# Changes to a nanobody against a Jeotgalibacillus carrier domain-containing protein

Target, a carrier domain-containing protein from Jeotgalibacillus (possibly one domain of it): MKSAKELEQLVVKLIAETFERHQPEEIDVMSHLQDDLDLDSVMMLHLIVEMELATGLEIPDESLSVEKLQTVQSLVQLMEERQREGMK

Starting nanobody: EVQLVESGGGLVQAGGSLRLSCAASGFTVSSHLMTWYRQAPGKEREWVAAIIPRGTTFYADSVKGRFTISRDNSKNTVYLQMNSLKPEDTAVYYCNVMIRRRRGGFREYWGQGTQVTVSS

The two are predicted to dock like this:
Amino acid sequence: MKSAKELEQLVVKLIAETFERHQPEEIDVMSHLQDDLDLDSVMMLHLIVEMELATGLEIPDESLSVEKLQTVQSLVQLMEERQREGMK
Amino acid sequence: EVQLVESGGGLVQAGGSLRLSCAASGFTVSSHLMTWYRQAPGKEREWVAAIIPRGTTFYADSVKGRFTISRDNSKNTVYLQMNSLKPEDTAVYYCNVMIRRRRGGFREYWGQGTQVTVSS
């Protein structure tokens, strides 16, 4: 089970490795995925897939929306929620 | 070696259908985000459809309801079923994958593309 800080670090790492536009130091939990980091829909899907592979968790299809995944923090919080549900 | 080969394009009348194939080698399609893009002359390449490892599919608004992405894991092949084709669907269609490198980061691979021409 990963902490919120560990999940944040994973998201930042994946963004920096995949999308060479930003240094890890420029990314924080309040960064907007589309507005600040310029991730388009396909890049966001790629990020989601890599998060699922790294954690073994599944993000429900209804959670893959712009309204729910606006910031790095939003993604971290969603993954934390999925971890808690997987413990049932 | 990673390779993507598109096929199935051709000339079709408006309202017609085509099925594109993307045969992959050097990696397993079911373990990756697989996408279709298209590029019309003089335009930027645009995303069309995607399928993620667990099988969920996603579509650009311009093709939603008309196109279907799918895969056959036994053939390591991704498909794009295109129905109700319009002249504005005329483009070269490409499949795409990003694969994690051992040293970190990802490498992007594209096929050579297959031409789809829809006549009015």

The site combines a hydrophobic helical surface, around target Val42, Leu45, His46 and Val49, with acidic flanks: Glu17 and Glu50 on one side, Glu52 and Asp61 on the other. The binder covers the middle with Leu33 of its CDR1 loop, framework Trp47, and Ile52, Pro53 and Phe58 of CDR2. Its Arg54 (CDR2) and Arg100 (CDR3) meet the acids. Numbering is sequential along each chain and follows no antibody scheme.

All structures and binding outcomes here are computed, and none has been measured.

Trial 1. Computed for binder arginine 54 to threonine, arginine 100 to tryptophan, glycine 105 to histidine and phenylalanine 106 to threonine: much weaker binding than the start. Beforehand, Arg54 forms salt bridges with target Glu52 and Asp61, and Arg100 with target Glu17 and Glu50. The variant cannot be placed reliably, so its contacts are unknown. Removing positive charge from both acidic flanks is a plausible cause.

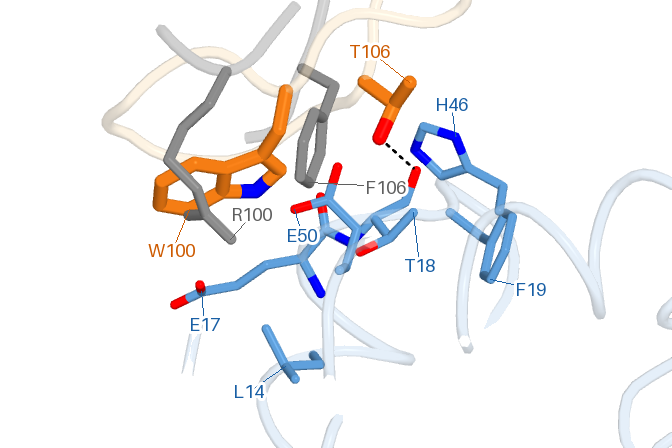
Binder phenylalanine 106 to threonine and arginine 100 to tryptophan, with old side chains gray, new ones orange, and target residues including Glu17, His46 and Glu50 blue. Each close-up shows one of several predicted models, with close polar atoms joined by dashes; some don't hold up in repeat predictions, and the text doesn't count them.

Trial 2. Looking at binder phenylalanine 58 to leucine, glycine 104 to alanine, glycine 105 to aspartate and phenylalanine 106 to leucine, the predicted verdict is unfavorable. Leu58 still lies against target Leu45 and Leu64, Ala104 rests on target Glu17, and Leu106 trades target Glu50 for Phe19. Asp105, however, brings a negative charge near target Glu20. That repulsion, or the loss of aromatic surface, may outweigh the gains.

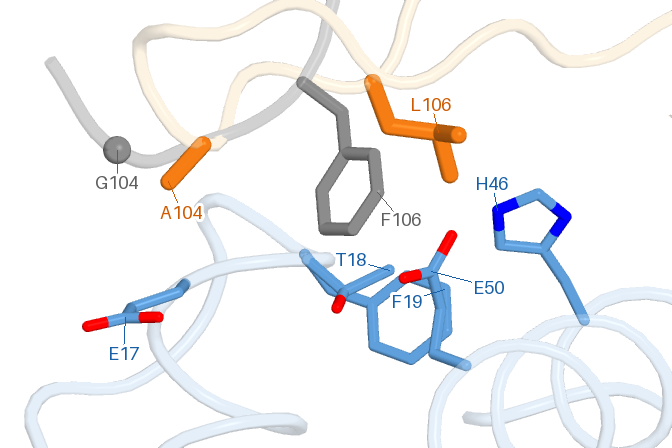
Binder phenylalanine 106 to leucine and glycine 104 to alanine, with target Glu17, Thr18, Phe19 and His46.

Trial 3. For binding to the target, changing binder serine 31, arginine 54, arginine 100 and glycine 105 each to tyrosine is predicted to be very harmful. Originally Ser31 only grazes target Leu53, and Gly105 target Glu17, while the arginines make salt bridges. No dependable arrangement emerges for the variant. Tyrosine can hydrogen-bond to a carboxylate but cannot balance its charge, so the missing arginines are again suspects.

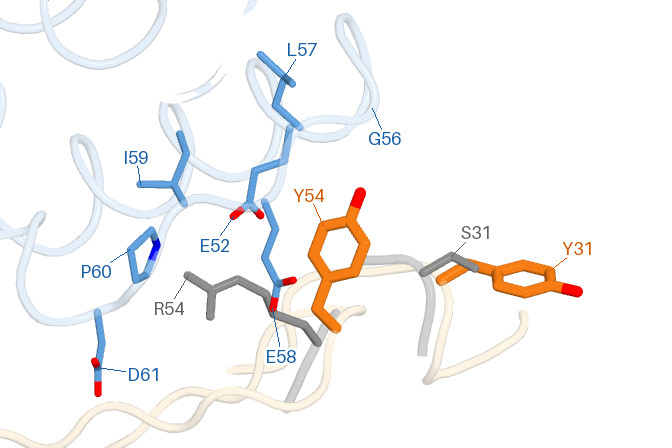
Binder arginine 54 and serine 31 to tyrosine, with target Glu52, Glu58, Ile59 and Asp61.

Trial 4. Computed for binder phenylalanine 58 to tyrosine and arginine 100 to leucine: weaker binding. Leu100 scarcely reaches target Glu17 and Glu50, and the salt bridges disappear. Tyr58 gains a hydrogen bond to target Asp61, but binder Thr56 loses its own. A new backbone hydrogen bond between binder Gly105 and target Glu17 apparently fails to compensate.

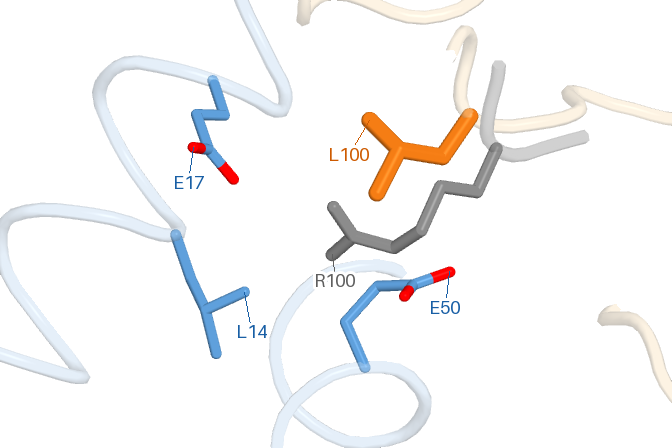
Binder arginine 100 to leucine, with target Leu14, Glu17 and Glu50.

Trial 5. Looking at binder glycine 105 to valine alone, the modelled effect on binding is unfavorable. The glycine brushes target Glu17, and the valine finds no lasting partner. These contacts explain little. Glycine allows backbone angles that branched valine resists, so CDR3 may need that freedom here.

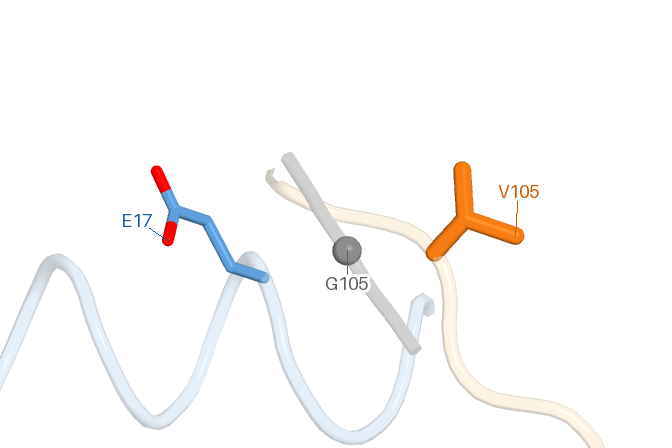
Binder glycine 105 to valine, with target Glu17.

Trial 6. For binding, changing binder leucine 33 to serine is predicted to be very harmful. Leucine sits against target Leu45 and His46, whereas the short, polar serine only skims target His46 and Val49. Since this is the sole change, it suggests that the middle of the interface needs nonpolar bulk at this position.

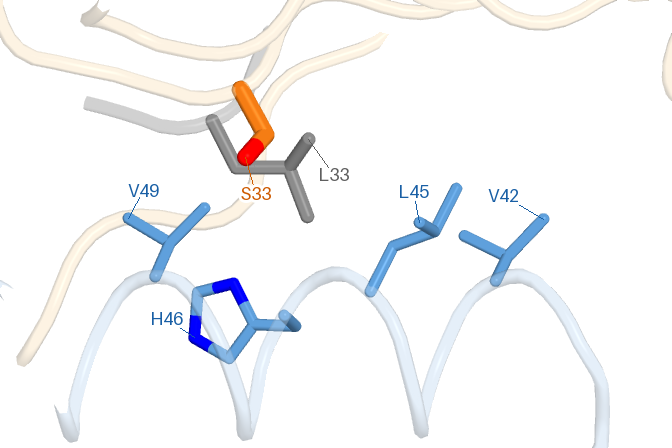
Binder leucine 33 to serine, with target Val42, Leu45, His46 and Val49.

Trial 7. Computed for binder phenylalanine 58 to tyrosine and glycine 105 to threonine: weaker binding. Tyr58 keeps the ring against target Leu45 and Leu64, but binder Thr56 again loses its hydrogen bond to target Asp61. Thr105 makes only glancing contact with target Glu17 and Glu20. Either a disturbance around that aspartate or a stiffer CDR3 could be responsible.

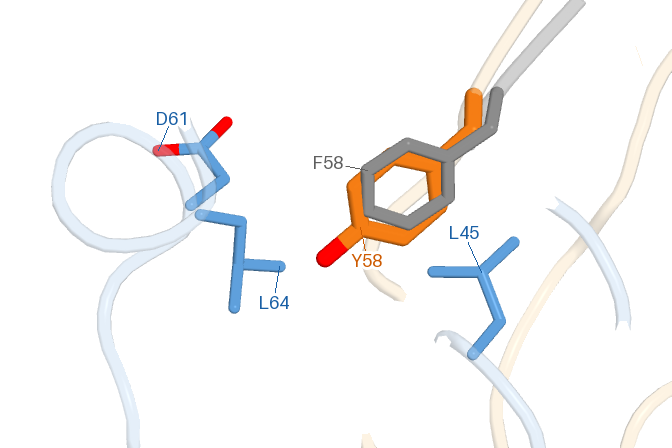
Binder phenylalanine 58 to tyrosine, with target Leu45, Asp61 and Leu64.

Trial 8. Looking at binder leucine 33 to lysine, the predicted verdict is unfavorable. Lysine preserves contact with target Leu45 and His46, probably through its hydrocarbon stem, which may be why it costs less than serine. The remaining penalty could come from placing a charge on a largely nonpolar surface.

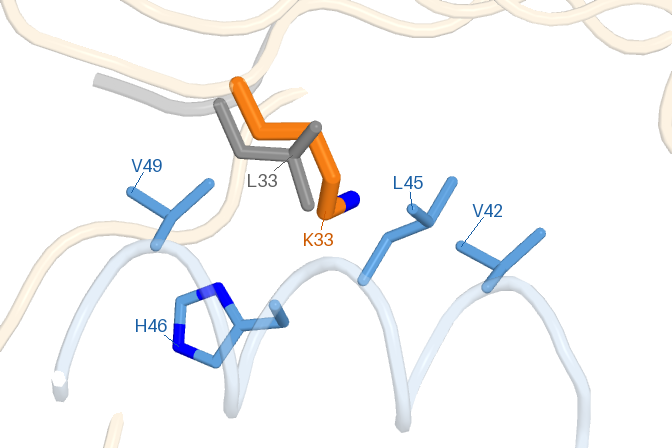
Binder leucine 33 to lysine, with target Val42, Leu45, His46 and Val49.

Trial 9. For binding, changing binder glycine 104 to tyrosine is predicted to be beneficial. Where glycine hardly meets target Glu17, tyrosine lies against it. The ring probably buries extra surface at the edge of the site without adding charge. Tyr104 is carried forward, and this design replaces the start as the running best.

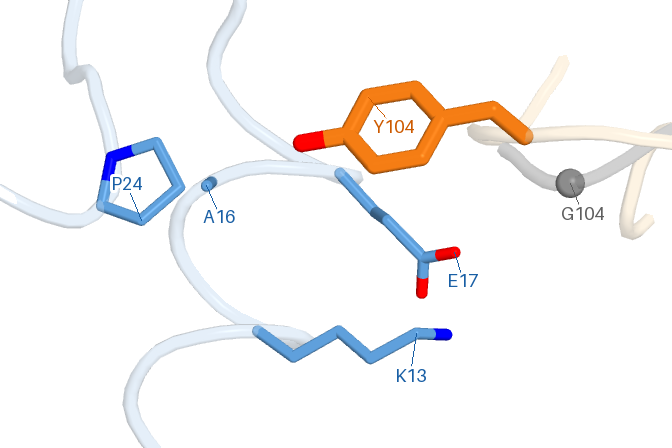
Binder glycine 104 to tyrosine, with target Lys13, Ala16, Glu17 and Pro24.

Trial 10. Computed for binder isoleucine 52 to phenylalanine and threonine 56 to serine: tighter binding. Ile52 engages only target Val49, while Phe52 also reaches target Leu45, Ile48, Glu52 and Leu64. Ser56 retains the hydrogen bond to target Asp61 with less bulk. Binder Leu33, Trp47 and Phe58 gain contact with target Val49, Leu45 and Asp61, respectively. Fuller coverage of the hydrophobic surface is a likely explanation, though neither change is tested alone. Both enter the running best.

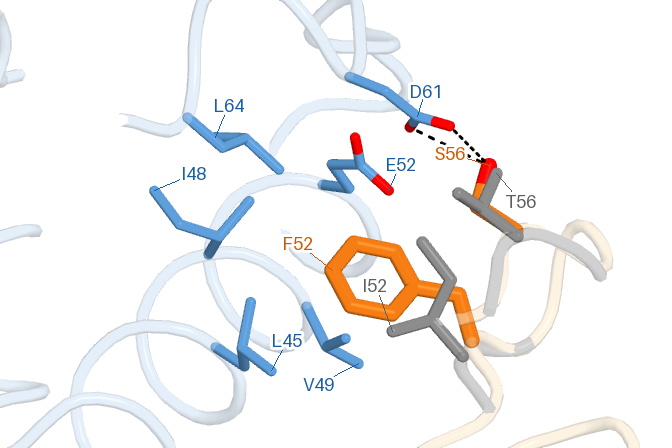
Binder isoleucine 52 to phenylalanine and threonine 56 to serine, with target Leu45, Ile48, Val49, Asp61 and Leu64.

Trial 11. Looking at binder methionine 98 to aspartate, the predicted verdict is neutral. Both side chains rest against target His46 despite their different size and charge, which suggests some tolerance at this CDR3 position. The running best keeps methionine.

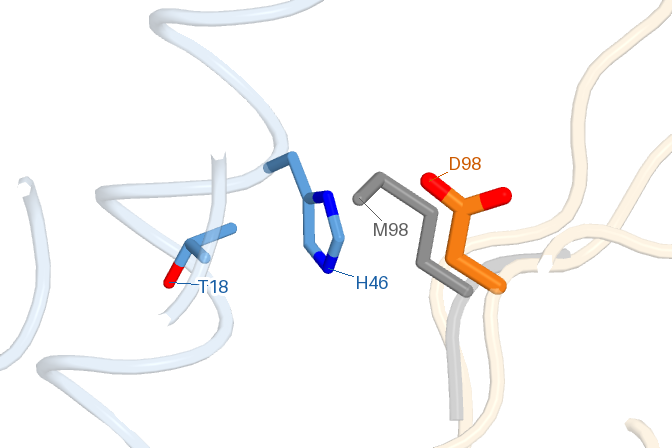
Binder methionine 98 to aspartate, with target Thr18 and His46.

Trial 12. For binding, changing binder leucine 33 to phenylalanine, isoleucine 99 to leucine, arginine 103 to serine and phenylalanine 106 to methionine is predicted to be beneficial. Phe33 keeps target Leu45, His46 and Val49 and adds Val42, which binder Tyr37 gives up. Positions 99 and 103 have no persistent target contact before or after. Met106 lies on target Thr18, whereas Phe106 met target Glu17, His46 and Glu50. The broader reach of Phe33 may help, but its share is not isolated. All four changes are carried forward.

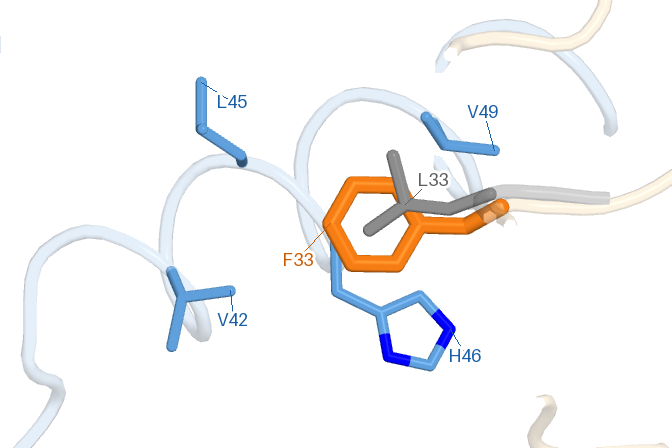
Binder leucine 33 to phenylalanine, with target Val42, Leu45, His46 and Val49.

Trial 13. Computed for binder phenylalanine 52 to isoleucine, serine 56 to threonine, tyrosine 104 to glycine and methionine 106 to tyrosine: much weaker binding. Position 52 retreats to target Val49 alone, and Thr56 lacks the hydrogen bond to target Asp61. In the running best, Tyr104 lies on target Glu17 and hydrogen-bonds to the backbone of target Ala16; glycine does neither. Tyr106 gains a hydrogen bond to target Glu50 while binder Arg100 loses its salt bridge there, so the damage is probably spread across both loops.

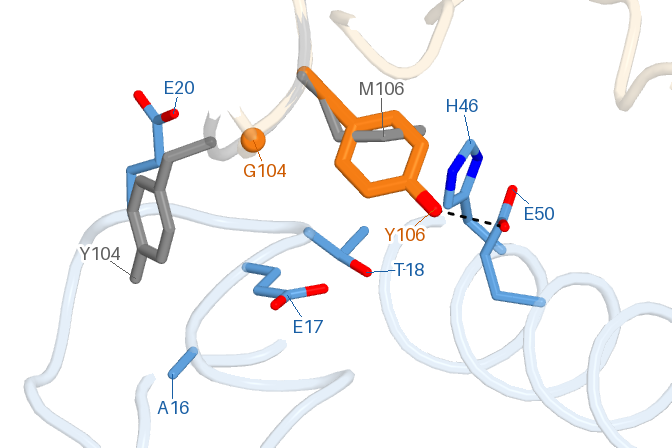
Binder methionine 106 to tyrosine and tyrosine 104 to glycine, with target Ala16, Glu17, Thr18 and Glu50.

Trial 14. Looking at binder phenylalanine 33 to leucine, phenylalanine 58 to leucine, tyrosine 104 to glycine and methionine 106 to tyrosine, the modelled verdict is strongly unfavorable. Leu33 lets go of target Val42, Leu58 of target Asp61, and Gly104 of target Ala16 and Glu17. Binder Tyr37 returns to target Val42, and Tyr106 again hydrogen-bonds to target Glu50. These gains seem too small to replace the lost aromatic packing.

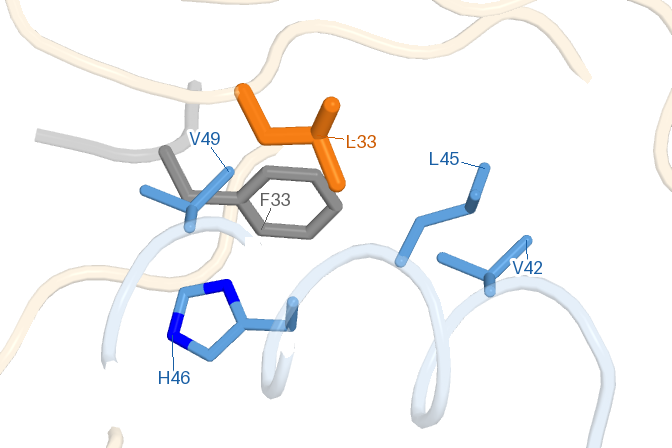
Binder phenylalanine 33 to leucine, with target Val42, Leu45, His46 and Val49.

Trial 15. For binding, changing binder phenylalanine 52 to tyrosine, arginine 54 to lysine, serine 56 to alanine and methionine 98 to leucine is predicted to be very harmful. The complex is too uncertain to read, leaving only the old contacts as clues. Alanine cannot make serine's hydrogen bond to target Asp61. Lysine keeps the charge but may not span target Glu52, Asp61 and the Ile59 backbone as arginine does, and Tyr52 would bring a hydroxyl to a nonpolar surface.

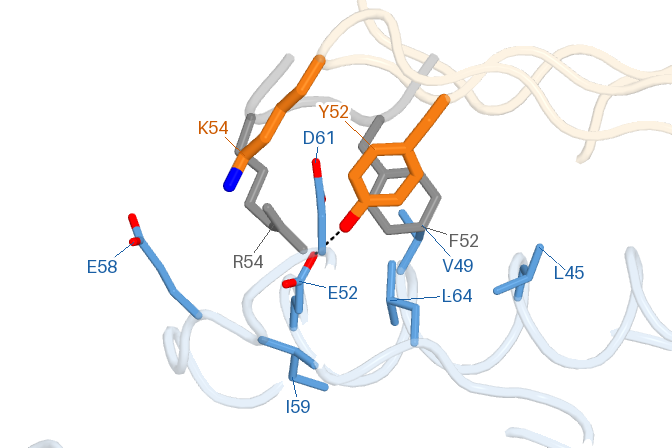
Binder phenylalanine 52 to tyrosine and arginine 54 to lysine, with target Val49, Glu52, Ile59 and Asp61.

Trial 16. Computed for binder phenylalanine 33 to glycine and methionine 98 to histidine: much weaker binding, with no trustworthy placement on the target. Both original residues touch target His46, and Phe33 also covers target Val42, Leu45 and Val49. A gap left by glycine would fit the serine result in trial 6, although His98 may contribute.

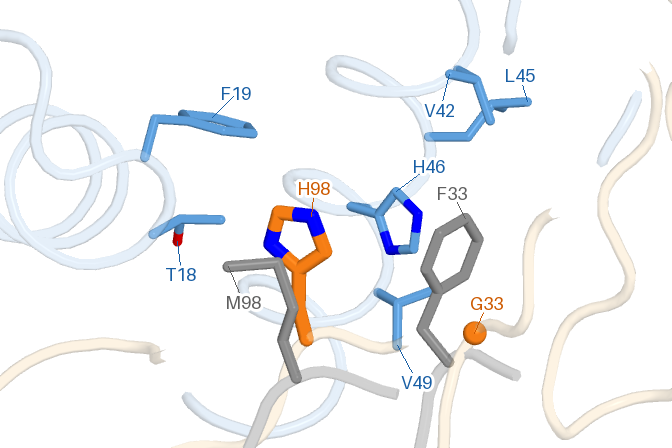
Binder phenylalanine 33 to glycine and methionine 98 to histidine, with target Val42, Leu45, His46 and Val49.

Trial 17. Looking at binder phenylalanine 33 to tyrosine alone, the predicted verdict is strongly unfavorable. An added hydroxyl is enough to leave the binder without a reliable position. Phe33 presumably fits so closely against target Val42, Leu45, His46 and Val49 that the hydroxyl would clash or be buried without a partner.

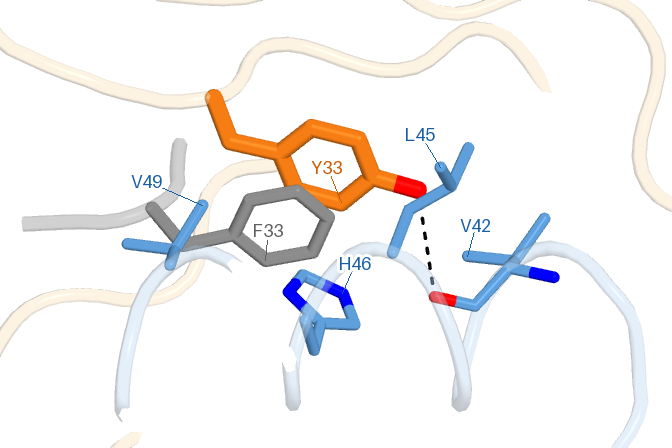
Binder phenylalanine 33 to tyrosine, with target Val42, Leu45, His46 and Val49.

Trial 18. For binding, changing binder phenylalanine 58 to tyrosine and tyrosine 104 to arginine is predicted to be very harmful. Tyr58 hydrogen-bonds to target Asp61, but that acid loses its salt bridge with binder Arg54 and its hydrogen bond with binder Ser56. Binder Phe52 also slips off target Leu64. Despite its complementary charge, Arg104 only brushes target Glu17 and Glu20, giving up tyrosine's contacts. A new backbone hydrogen bond between binder Met106 and target Glu17 seems insufficient to offset this.

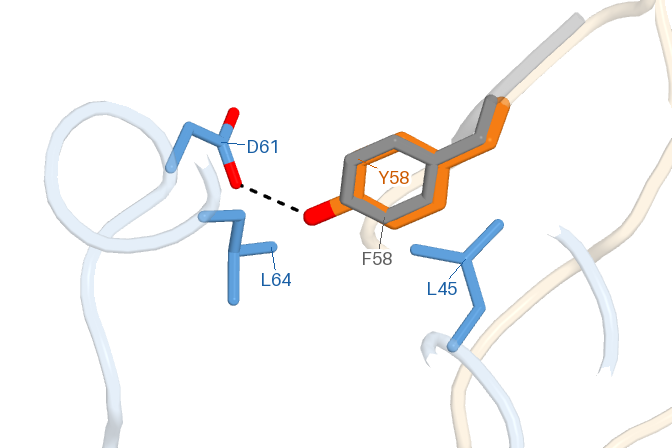
Binder phenylalanine 58 to tyrosine, with target Leu45, Asp61 and Leu64.

Trial 19. Computed for binder phenylalanine 33 to tyrosine, phenylalanine 52 to tyrosine, phenylalanine 58 to lysine and tyrosine 104 to arginine: much weaker binding. The new contacts cannot be assigned with confidence. The phenylalanines around target Leu45 all become more polar or charged, and trial 17 suggests that Tyr33 alone could account for a large loss.

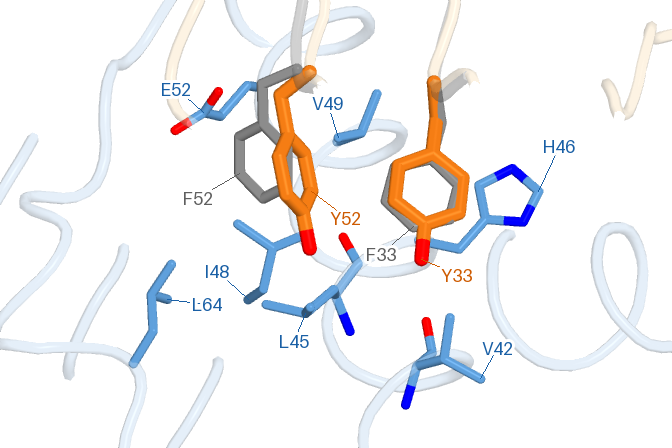
Binder phenylalanines 52 and 33 to tyrosine, laid onto the earlier design's pose, with target Val42, Leu45, Ile48, Val49 and Leu64.

The best design overall comes from trial 12 and is predicted to bind far better than the start, with a confidently modelled interface. It carries the new residues Phe33, Phe52, Ser56, Leu99, Ser103, Tyr104 and Met106.

Final nanobody: EVQLVESGGGLVQAGGSLRLSCAASGFTVSSHFMTWYRQAPGKEREWVAAIFPRGSTFYADSVKGRFTISRDNSKNTVYLQMNSLKPEDTAVYYCNVMLRRRSYGMREYWGQGTQVTVSS

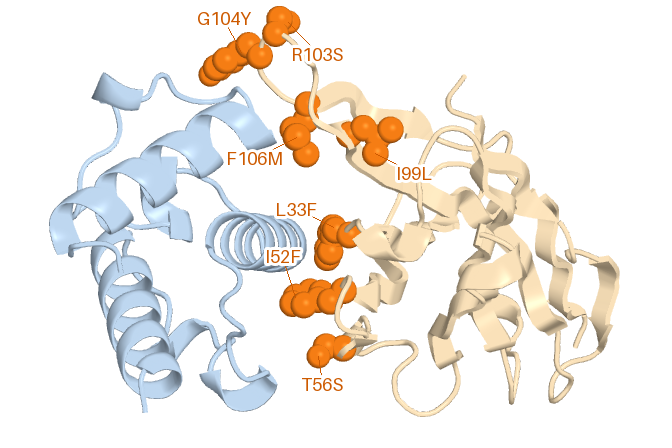
The whole final complex, with the target pale blue, the binder pale orange and side chains that differ from the start as orange spheres.

The predictions favor a nonpolar, aromatic center. Binder Phe33, Phe52 and Phe58, supported by Trp47 and Pro53, cover the target helix around Leu45 and Val49 and the nearby Leu64. Binder position 33 has the clearest requirements: serine, lysine and even tyrosine each weaken predicted binding on their own. Tyrosine at binder position 58 is never tested alone, but it always accompanies loss of the hydrogen bond from position 56 to target Asp61.

On the flanks, the predictions favor binder Arg54 facing target Glu52 and Asp61, binder Arg100 facing target Glu17 and Glu50, and a small hydroxyl side chain at binder position 56, though this evidence comes from combined changes. In CDR3, Tyr104 helps by itself, position 98 accepts methionine or aspartate, and the separate effects of Leu99, Ser103 and Met106 remain unknown. The modelled results argue against replacing binder Gly105, removing the arginines that pair with target acids, or introducing gaps and polar groups into the hydrophobic center.